# Design review: a minibinder for a Streptomyces single-stranded DNA-binding protein

A phenylalanine on one of the target's strands stood out at this site, an aromatic ring on a surface otherwise rich in threonines and charged side chains. The target was a single-stranded DNA-binding protein from Streptomyces, and the binder was a helical miniprotein of 64 residues.

Target sequence: MVGETVVTVVGNLTDDPEIRTTPSGDAVTHFTVASTPRTFDRQSNEWRDADTLFLRCSAWRQTAEHVARSLARGTRVIVQGRLHQRTYENKEGEKRTVIELEALEVGPSLRYADAAVGRISHSGAPGGTLFDTASSTPDETRGDLDGEKSAPRSPTHPF

Starting binder sequence: NDYEEEARFFLSMIRGMYNYMKENGKPSERQKKQFKSLIEQGKEEYPEHSDEYEALLEKFEKEQ

Predicted complex (target, then binder):
Amino acid sequence: MVGETVVTVVGNLTDDPEIRTTPSGDAVTHFTVASTPRTFDRQSNEWRDADTLFLRCSAWRQTAEHVARSLARGTRVIVQGRLHQRTYENKEGEKRTVIELEALEVGPSLRYADAAVGRISHSGAPGGTLFDTASSTPDETRGDLDGEKSAPRSPTHPF
Amino acid sequence: NDYEEEARFFLSMIRGMYNYMKENGKPSERQKKQFKSLIEQGKEEYPEHSDEYEALLEKFEKEQ
Repeated sequence: MVGETVVTVVGNLTDDPEIRTTPSGDAVTHFTVASTPRTFDRQSNEWRDADTLFLRCSAWRQTAEHVARSLARGTRVIVQGRLHQRTYENKEGEKRTVIELEALEVGPSLRYADAAVGRISHSGAPGGTLFDTASSTPDETRGDLDGEKSAPRSPTHPF
Repeated sequence: NDYEEEARFFLSMIRGMYNYMKENGKPSERQKKQFKSLIEQGKEEYPEHSDEYEALLEKFEKEQ
């Protein structure tokens, strides 16, 4: 890895993730993580909330599908991803800079909740269960199936 | 286009913040200030959604 900034954010989803398909045919989902850090205030000798960080995140392809099916508003999550910056023009033609986290890994936080891990079944090429009982090899081929090249084609997303 | 996506996202984010505060007990004074500031930003940056932003603020204030 050269030059990329990888961070990990823990917080709660503010909305149910919505899955979409880009014009290029890639699955993508966007979701926002709300993270409220706490700082110790020595004057009051109490912990106080800092500003809430609302970080826009994106996930692509298979990860997007898993996120959309598995996570919901209010779910506490751990997201590791690459920070991206992009610009857009507002209504008055002024450029605005936005920061987005492109997820590499997403998981439910188990600090306050249990989780059940569901296995994704893959149909075989000839229609599933005919004569080929071997599912597609989902984990071992993730690099090829993810098509990482397609996800980074899009410009960065806001906030 | 990028502007339309941003406008949709910002409204979604503010709705998410409202839901987050509503579902997590009483919001802190800092969260209330941040929410109101983000509402004003949304009305300035994405005026086509001003009615939605005003409605969210009104709901929030009625629930205080």

All complexes described here were modelled, and the binding outcomes drawn from them are predictions rather than measurements.

That phenylalanine, target F54, initially lay against M13 and M17 of the binder's first helix. On the same helix, E6 formed salt bridges with target R56 and R86, while R30 and Q34 on the second helix met the target loop containing D51 and T52. Each trial edited the parent sequence, meaning the best design up to that point, and was compared with it.

## 1. Q34Y

Q34Y was predicted to improve binding and was carried forward. The glutamine, on the second helix, had touched target T52 and hydrogen-bonded to its backbone, whereas the tyrosine made no steady contact. The binder shifted: its Y20 left target N12 and reached F54, its S28 and Q31 engaged target D51, and its R30 stopped resting against target A50 and D51. The benefit probably came from this repositioning.

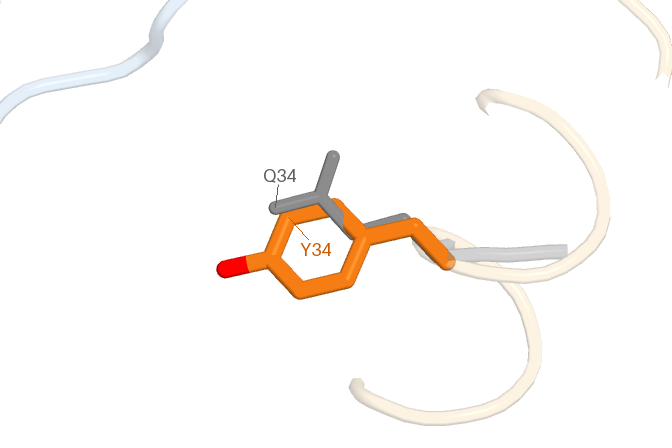
Q34Y is shown with the old binder laid onto the new pose, the old side chain gray and the new one orange; target residues, blue elsewhere, are too distant to appear. These views use one predicted model apiece and draw its polar contacts as dashes; the description keeps to bonds found in a majority of the models.

## 2. E6D

E6D was computed to be strongly unfavorable. On the first helix, the glutamate had paired with target R56 and R86 and leaned against Y88; with aspartate, the binder could not be placed reliably. Aspartate keeps the charge but is one methylene shorter, which suggested that reach mattered here.

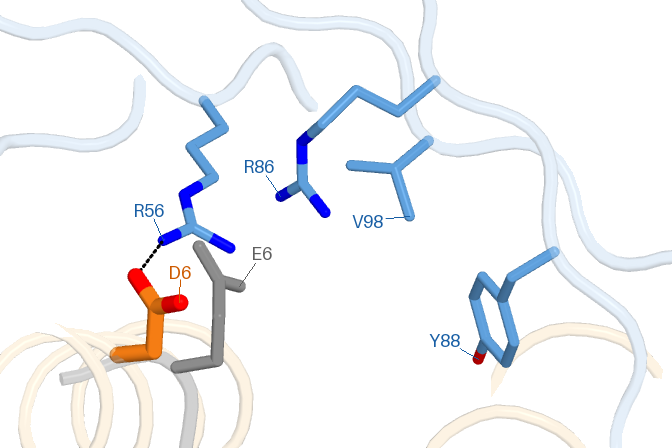
E6D is shown with target R56, R86, Y88 and V98.

## 3. M17W

M17W brought a large predicted loss. The flexible methionine on the first helix had rested against target F54, and the tryptophan variant had no dependable pose. A rigid double ring may have been too bulky for that space.

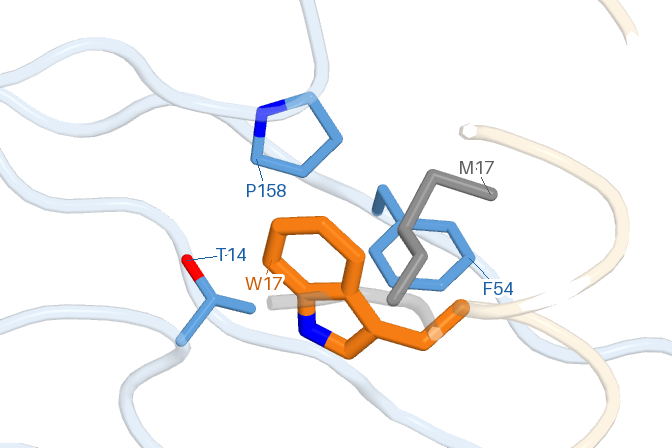
M17W appears beside target T14, F54 and P158.

## 4. F9L

With F9L, the modelled interaction got much stronger, and the edit entered the parent sequence. The first-helix phenylalanine had touched target H30 and R56. Leucine kept only the H30 contact, while binder M13 now reached target R56. A smaller hydrophobic side chain plausibly let the helix settle better against the strands.

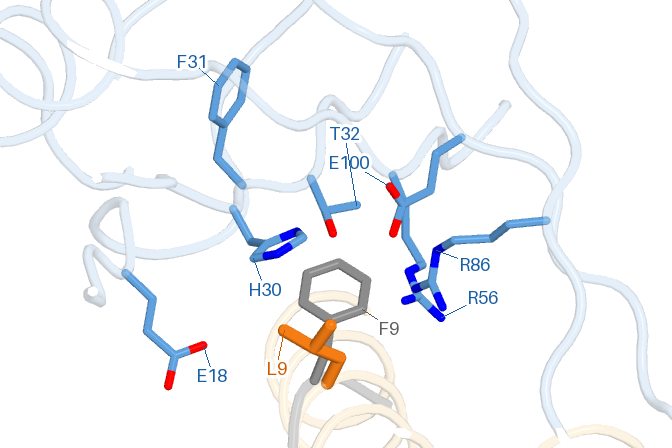
F9L is shown among target residues including H30, T32 and R56.

## 5. E5S+F10S

E5S+F10S was predicted to be highly deleterious. On the first helix, E5 had only grazed target R20 and H30, and F10 had only grazed target R56. These marginal contacts did not explain why the variant lacked a reliable pose. Two serines may have destabilized the helix, or removing the ring may have loosened the binder's core.

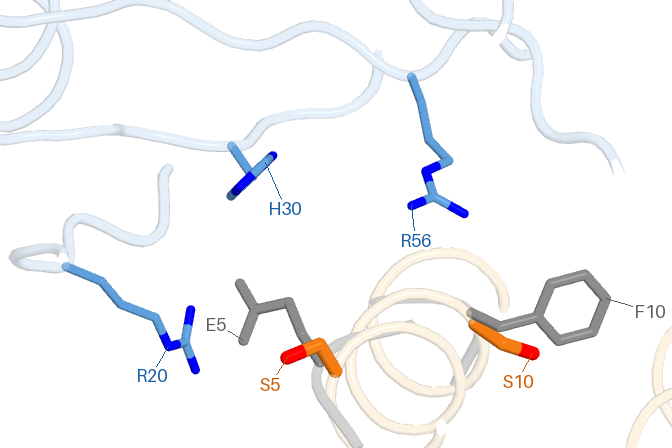
E5S+F10S is shown near target R20, H30 and R56.

## 6. E6M

E6M was predicted to impair binding severely. Methionine preserved the contact with target Y88 but could not form the salt bridges to R56 and R86, and binder Y20 lost a hydrogen bond to target T36. Together with the aspartate result, this implied that position 6 needed both length and negative charge.

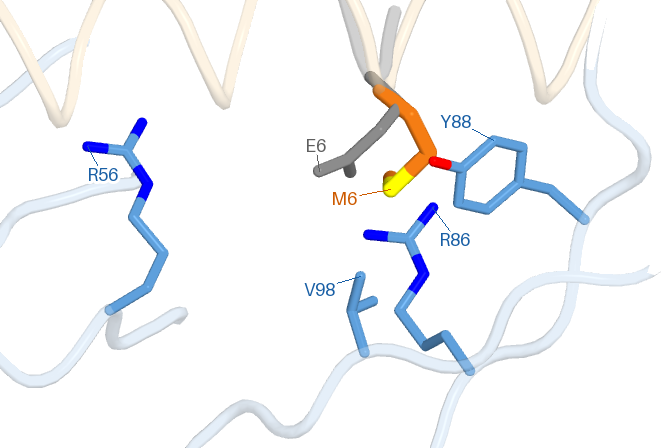
E6M appears with target R56, R86, Y88 and V98.

## 7. R8V

R8V was predicted to be neutral and was not kept. The first-helix arginine had formed a salt bridge with target E18 while lying against the like-charged target R20. Valine only brushed R20, and binder Y46 lost its packing against target Y88. Removing an attraction and a repulsion together may have left the balance unchanged.

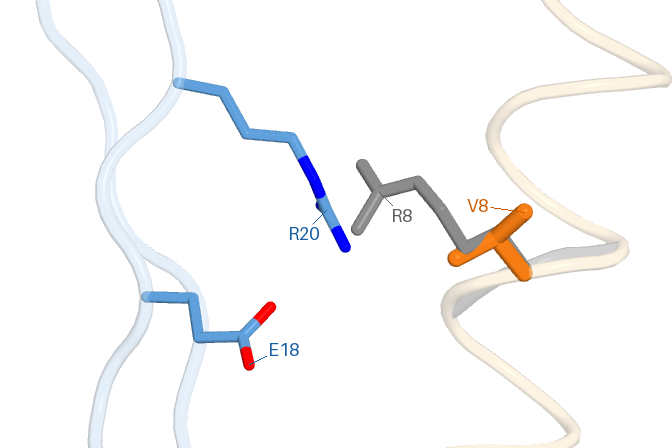
R8V is shown with target E18 and R20.

## 8. Y3H+M17F

For Y3H+M17F, the result was a large predicted loss. On the first helix, Y3 had lain against target N90 and K91, and M17 against target F54; the variant had no trustworthy placement. Poor tolerance of rings at position 17 would fit the tryptophan result too, but Y3H could also have been responsible.

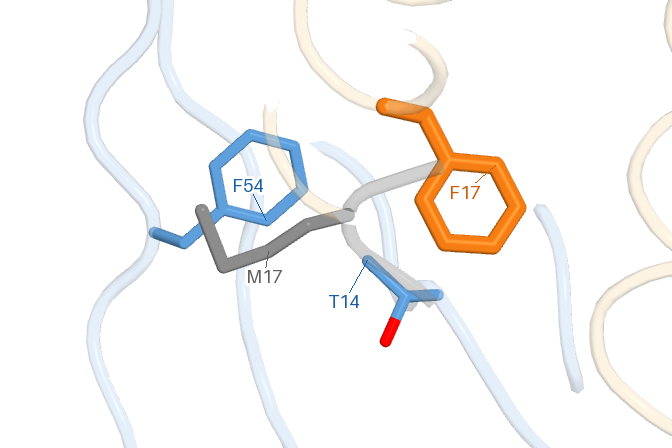
M17F is shown beside target T14 and F54.

## 9. M13Y+Q31E

M13Y+Q31E was computed to be favorable, and both edits joined the parent sequence. Where the first-helix methionine had touched target R56, tyrosine spread across T32, F54 and R56 and hydrogen-bonded to the F54 backbone. On the second helix, E31 kept the glutamine's contact with target D51 and its hydrogen bond to the T52 backbone, but brought like charges together. Binder E45 and Y46 lost packing against target R96 and Y88, respectively. The tyrosine's broader footprint offered a plausible explanation, although neither edit was tested alone.

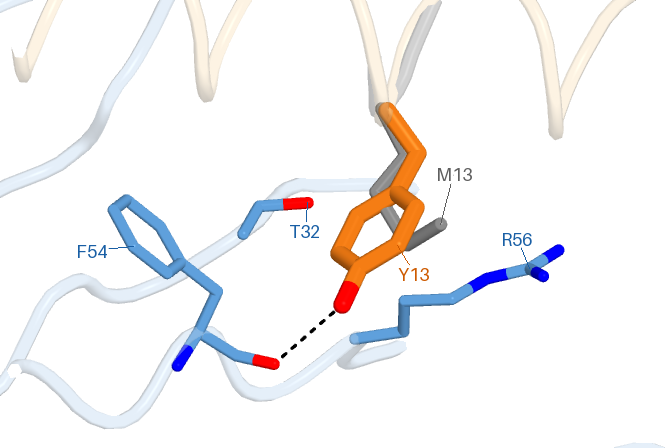
M13Y is shown with target T32, F54 and R56.

## 10. E31K

With E31K, the modelled interaction got much weaker. The glutamate had sat close to target D51 while bonding to the T52 backbone, so a positive charge might have seemed a better match. Instead, no reliable pose emerged. Charge pairing did not explain this; lysine may have been unable to reproduce the backbone hydrogen bond that glutamine and glutamate both made.

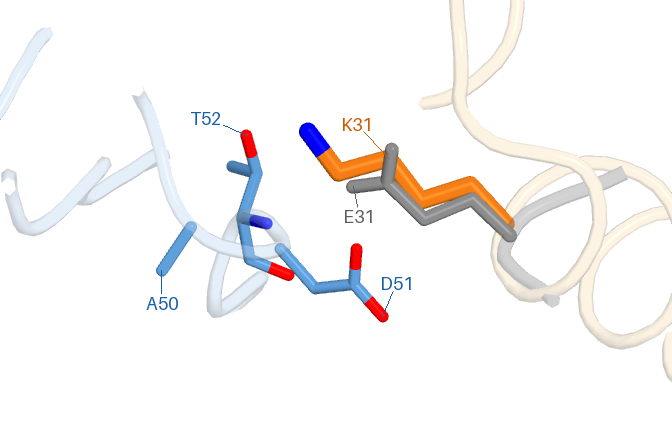
E31K, with the variant laid onto the earlier design's pose, appears beside target A50, D51 and T52.

## 11. E5L+L9K

E5L+L9K was computed to be highly unfavorable. Binder E5 had by now formed a salt bridge with target R20, and leucine found no lasting partner. At position 9, lysine gave up target H30 and lay against target D49, near the like-charged R38. Binder R8 also left target R20. Either the lost salt bridge or the charge at a hydrophobic position could have contributed.

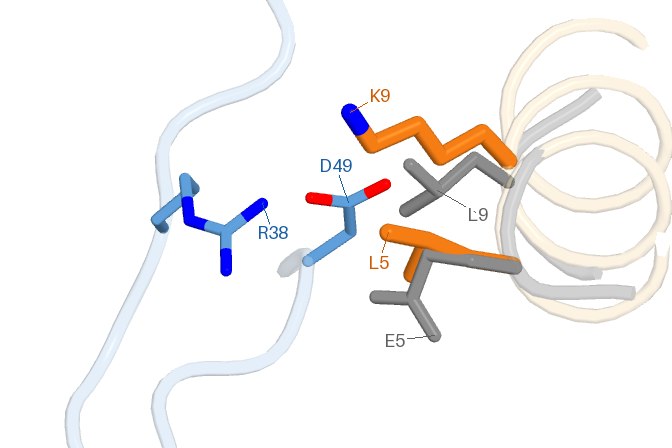
E5L+L9K, with the old binder laid onto the new pose, is shown with target R38 and D49.

## 12. M21N

M21N was predicted to be strongly deleterious. The first-helix methionine had made only glancing contact with target F54, and asparagine made none that persisted. The pose moved, and binder Y20 lost its hydrogen bond to target T36. Methionine may have supported the local fold in a way that a short, polar residue with low helix propensity could not.

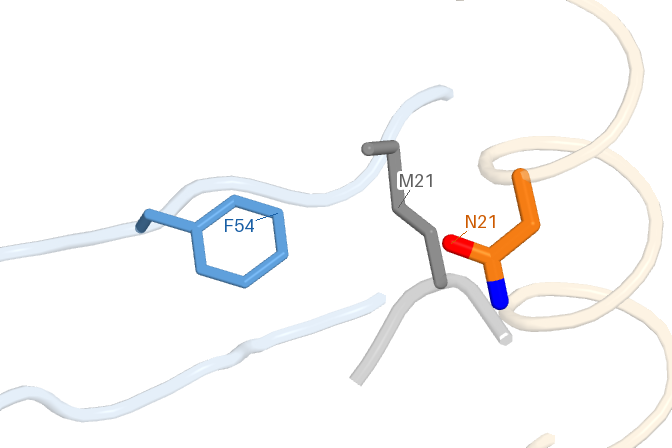
M21N is shown near target F54.

## 13. Y20F

Y20F left predicted binding about the same, so the tyrosine stayed on the first helix. Phenylalanine kept the packing against target A34, T52 and F54 and added T14, while giving up the hydrogen bond to T36. The hydroxyl therefore appeared dispensable as long as the ring remained.

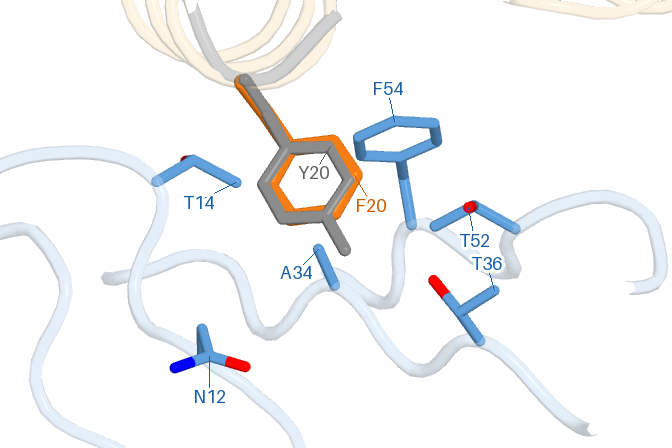
Y20F appears among target N12, T14, A34, T36, T52 and F54.

## 14. R30S

R30S was computed to make little difference and was not adopted. On the second helix, a salt bridge to target D51 became a hydrogen bond to the same residue. A small polar side chain seemed to serve this aspartate about as well as a long, charged one.

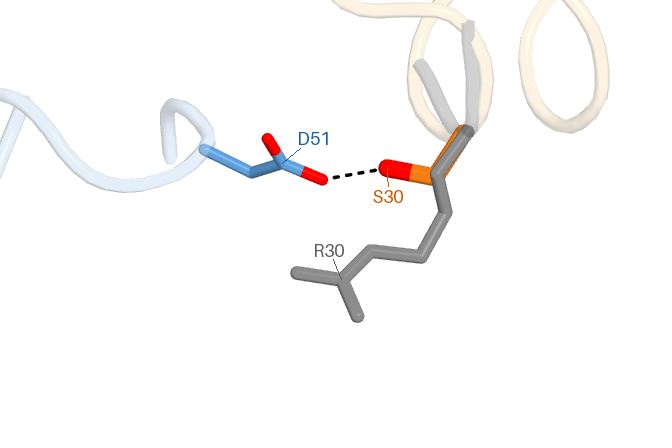
R30S is shown with target D51.

## 15. S28R+E31H

S28R+E31H was predicted to impair binding. In the binder's loop, arginine replaced the serine's hydrogen bond to target D51 with a salt bridge and also bonded to the target D49 backbone. Histidine at position 31 kept the contacts with target D51 and T52 and removed the like-charge pairing. These apparently attractive contacts did not account for the loss, and the two edits were not separated.

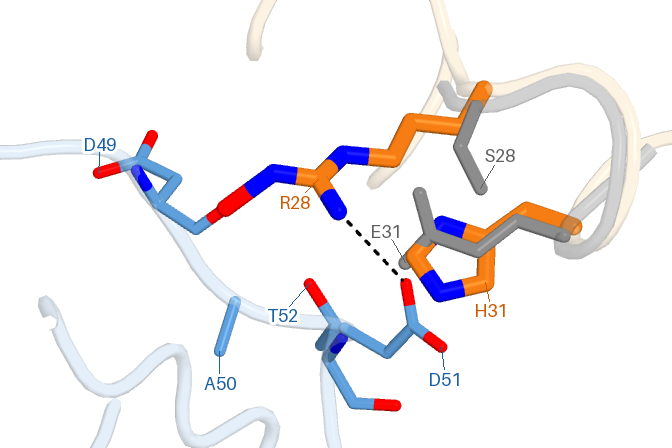
S28R+E31H is shown with target D49, A50, D51 and T52.

## 16. Y20S

Y20S made the modelled interaction far weaker. The tyrosine had covered target A34, T52 and F54 and bonded to T36, whereas the serine variant could not be positioned with confidence. Since phenylalanine had been tolerated, loss of the ring was the likely cause.

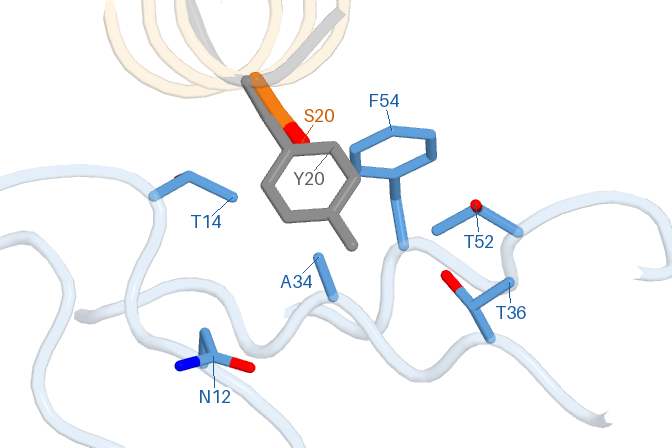
Y20S, with the variant laid onto the earlier design's pose, appears among target residues including A34, T36, T52 and F54.

## 17. R8I

R8I produced no appreciable predicted gain or loss, leaving the parent sequence unchanged. Isoleucine gave up the arginine's contacts with target E18 and R20 and made no steady replacements. As with valine, the arginine's mixed electrostatics seemed to have contributed little overall.

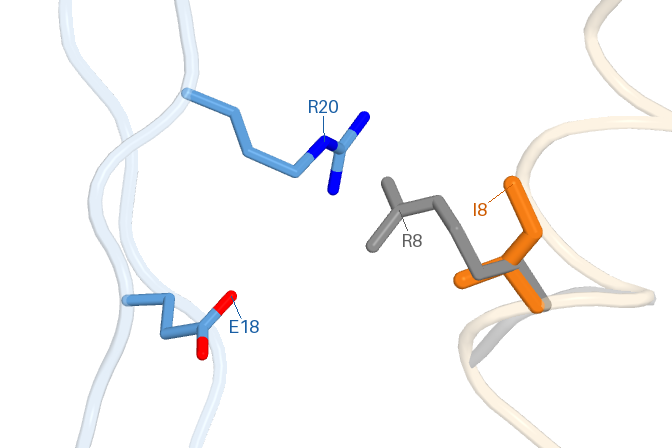
R8I appears beside target E18 and R20.

## The resulting design

The best design was the one from trial 9, carrying F9L+M13Y+Q31E+Q34Y. Its predicted binding was far better than that of the starting design, and its interface was modelled with confidence.

Final binder sequence: NDYEEEARLFLSYIRGMYNYMKENGKPSEREKKYFKSLIEQGKEEYPEHSDEYEALLEKFEKEQ

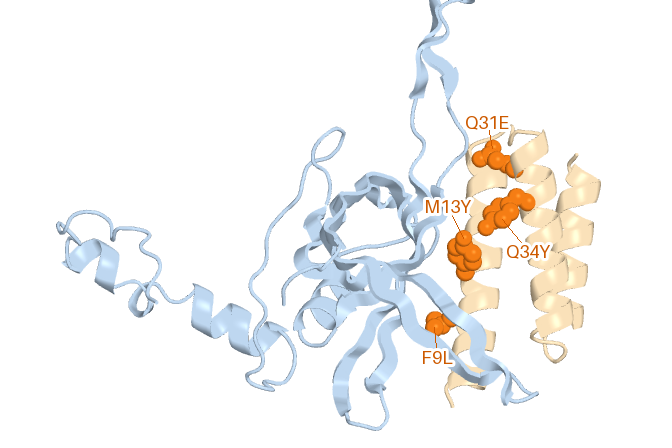
The whole final complex is shown with the target pale blue, the binder pale orange and the side chains that differ from the start as orange spheres.

## What this target wants from a binder

The predictions favored a helix that surrounded target F54 with a tyrosine at binder position 13, a flexible methionine at 17 and an aromatic ring at 20, with methionine retained at 21. They also favored glutamate at binder position 6 to reach target R56 and R86, and a compact hydrophobic leucine at 9 against target H30. The evidence for binder Y13 came only in combination with E31.

At the target's D51 and T52 loop, the predictions were compatible with hydrogen-bonding binder residues: serine at 28, arginine or serine at 30, and glutamine or glutamate at 31. Tyrosine at 34 seemed to help indirectly, and position 8 tolerated branched hydrophobic residues. The salt bridges from binder E23, E45 and E48 to target R73, R96 and K91, respectively, went untested.

The predictions argued against shortening or neutralizing binder E6, placing a bulky ring at 17, removing the ring at 20, or putting asparagine at 21. Adding positive charge near target D51 was also disfavored in the variants tried, however complementary it looked.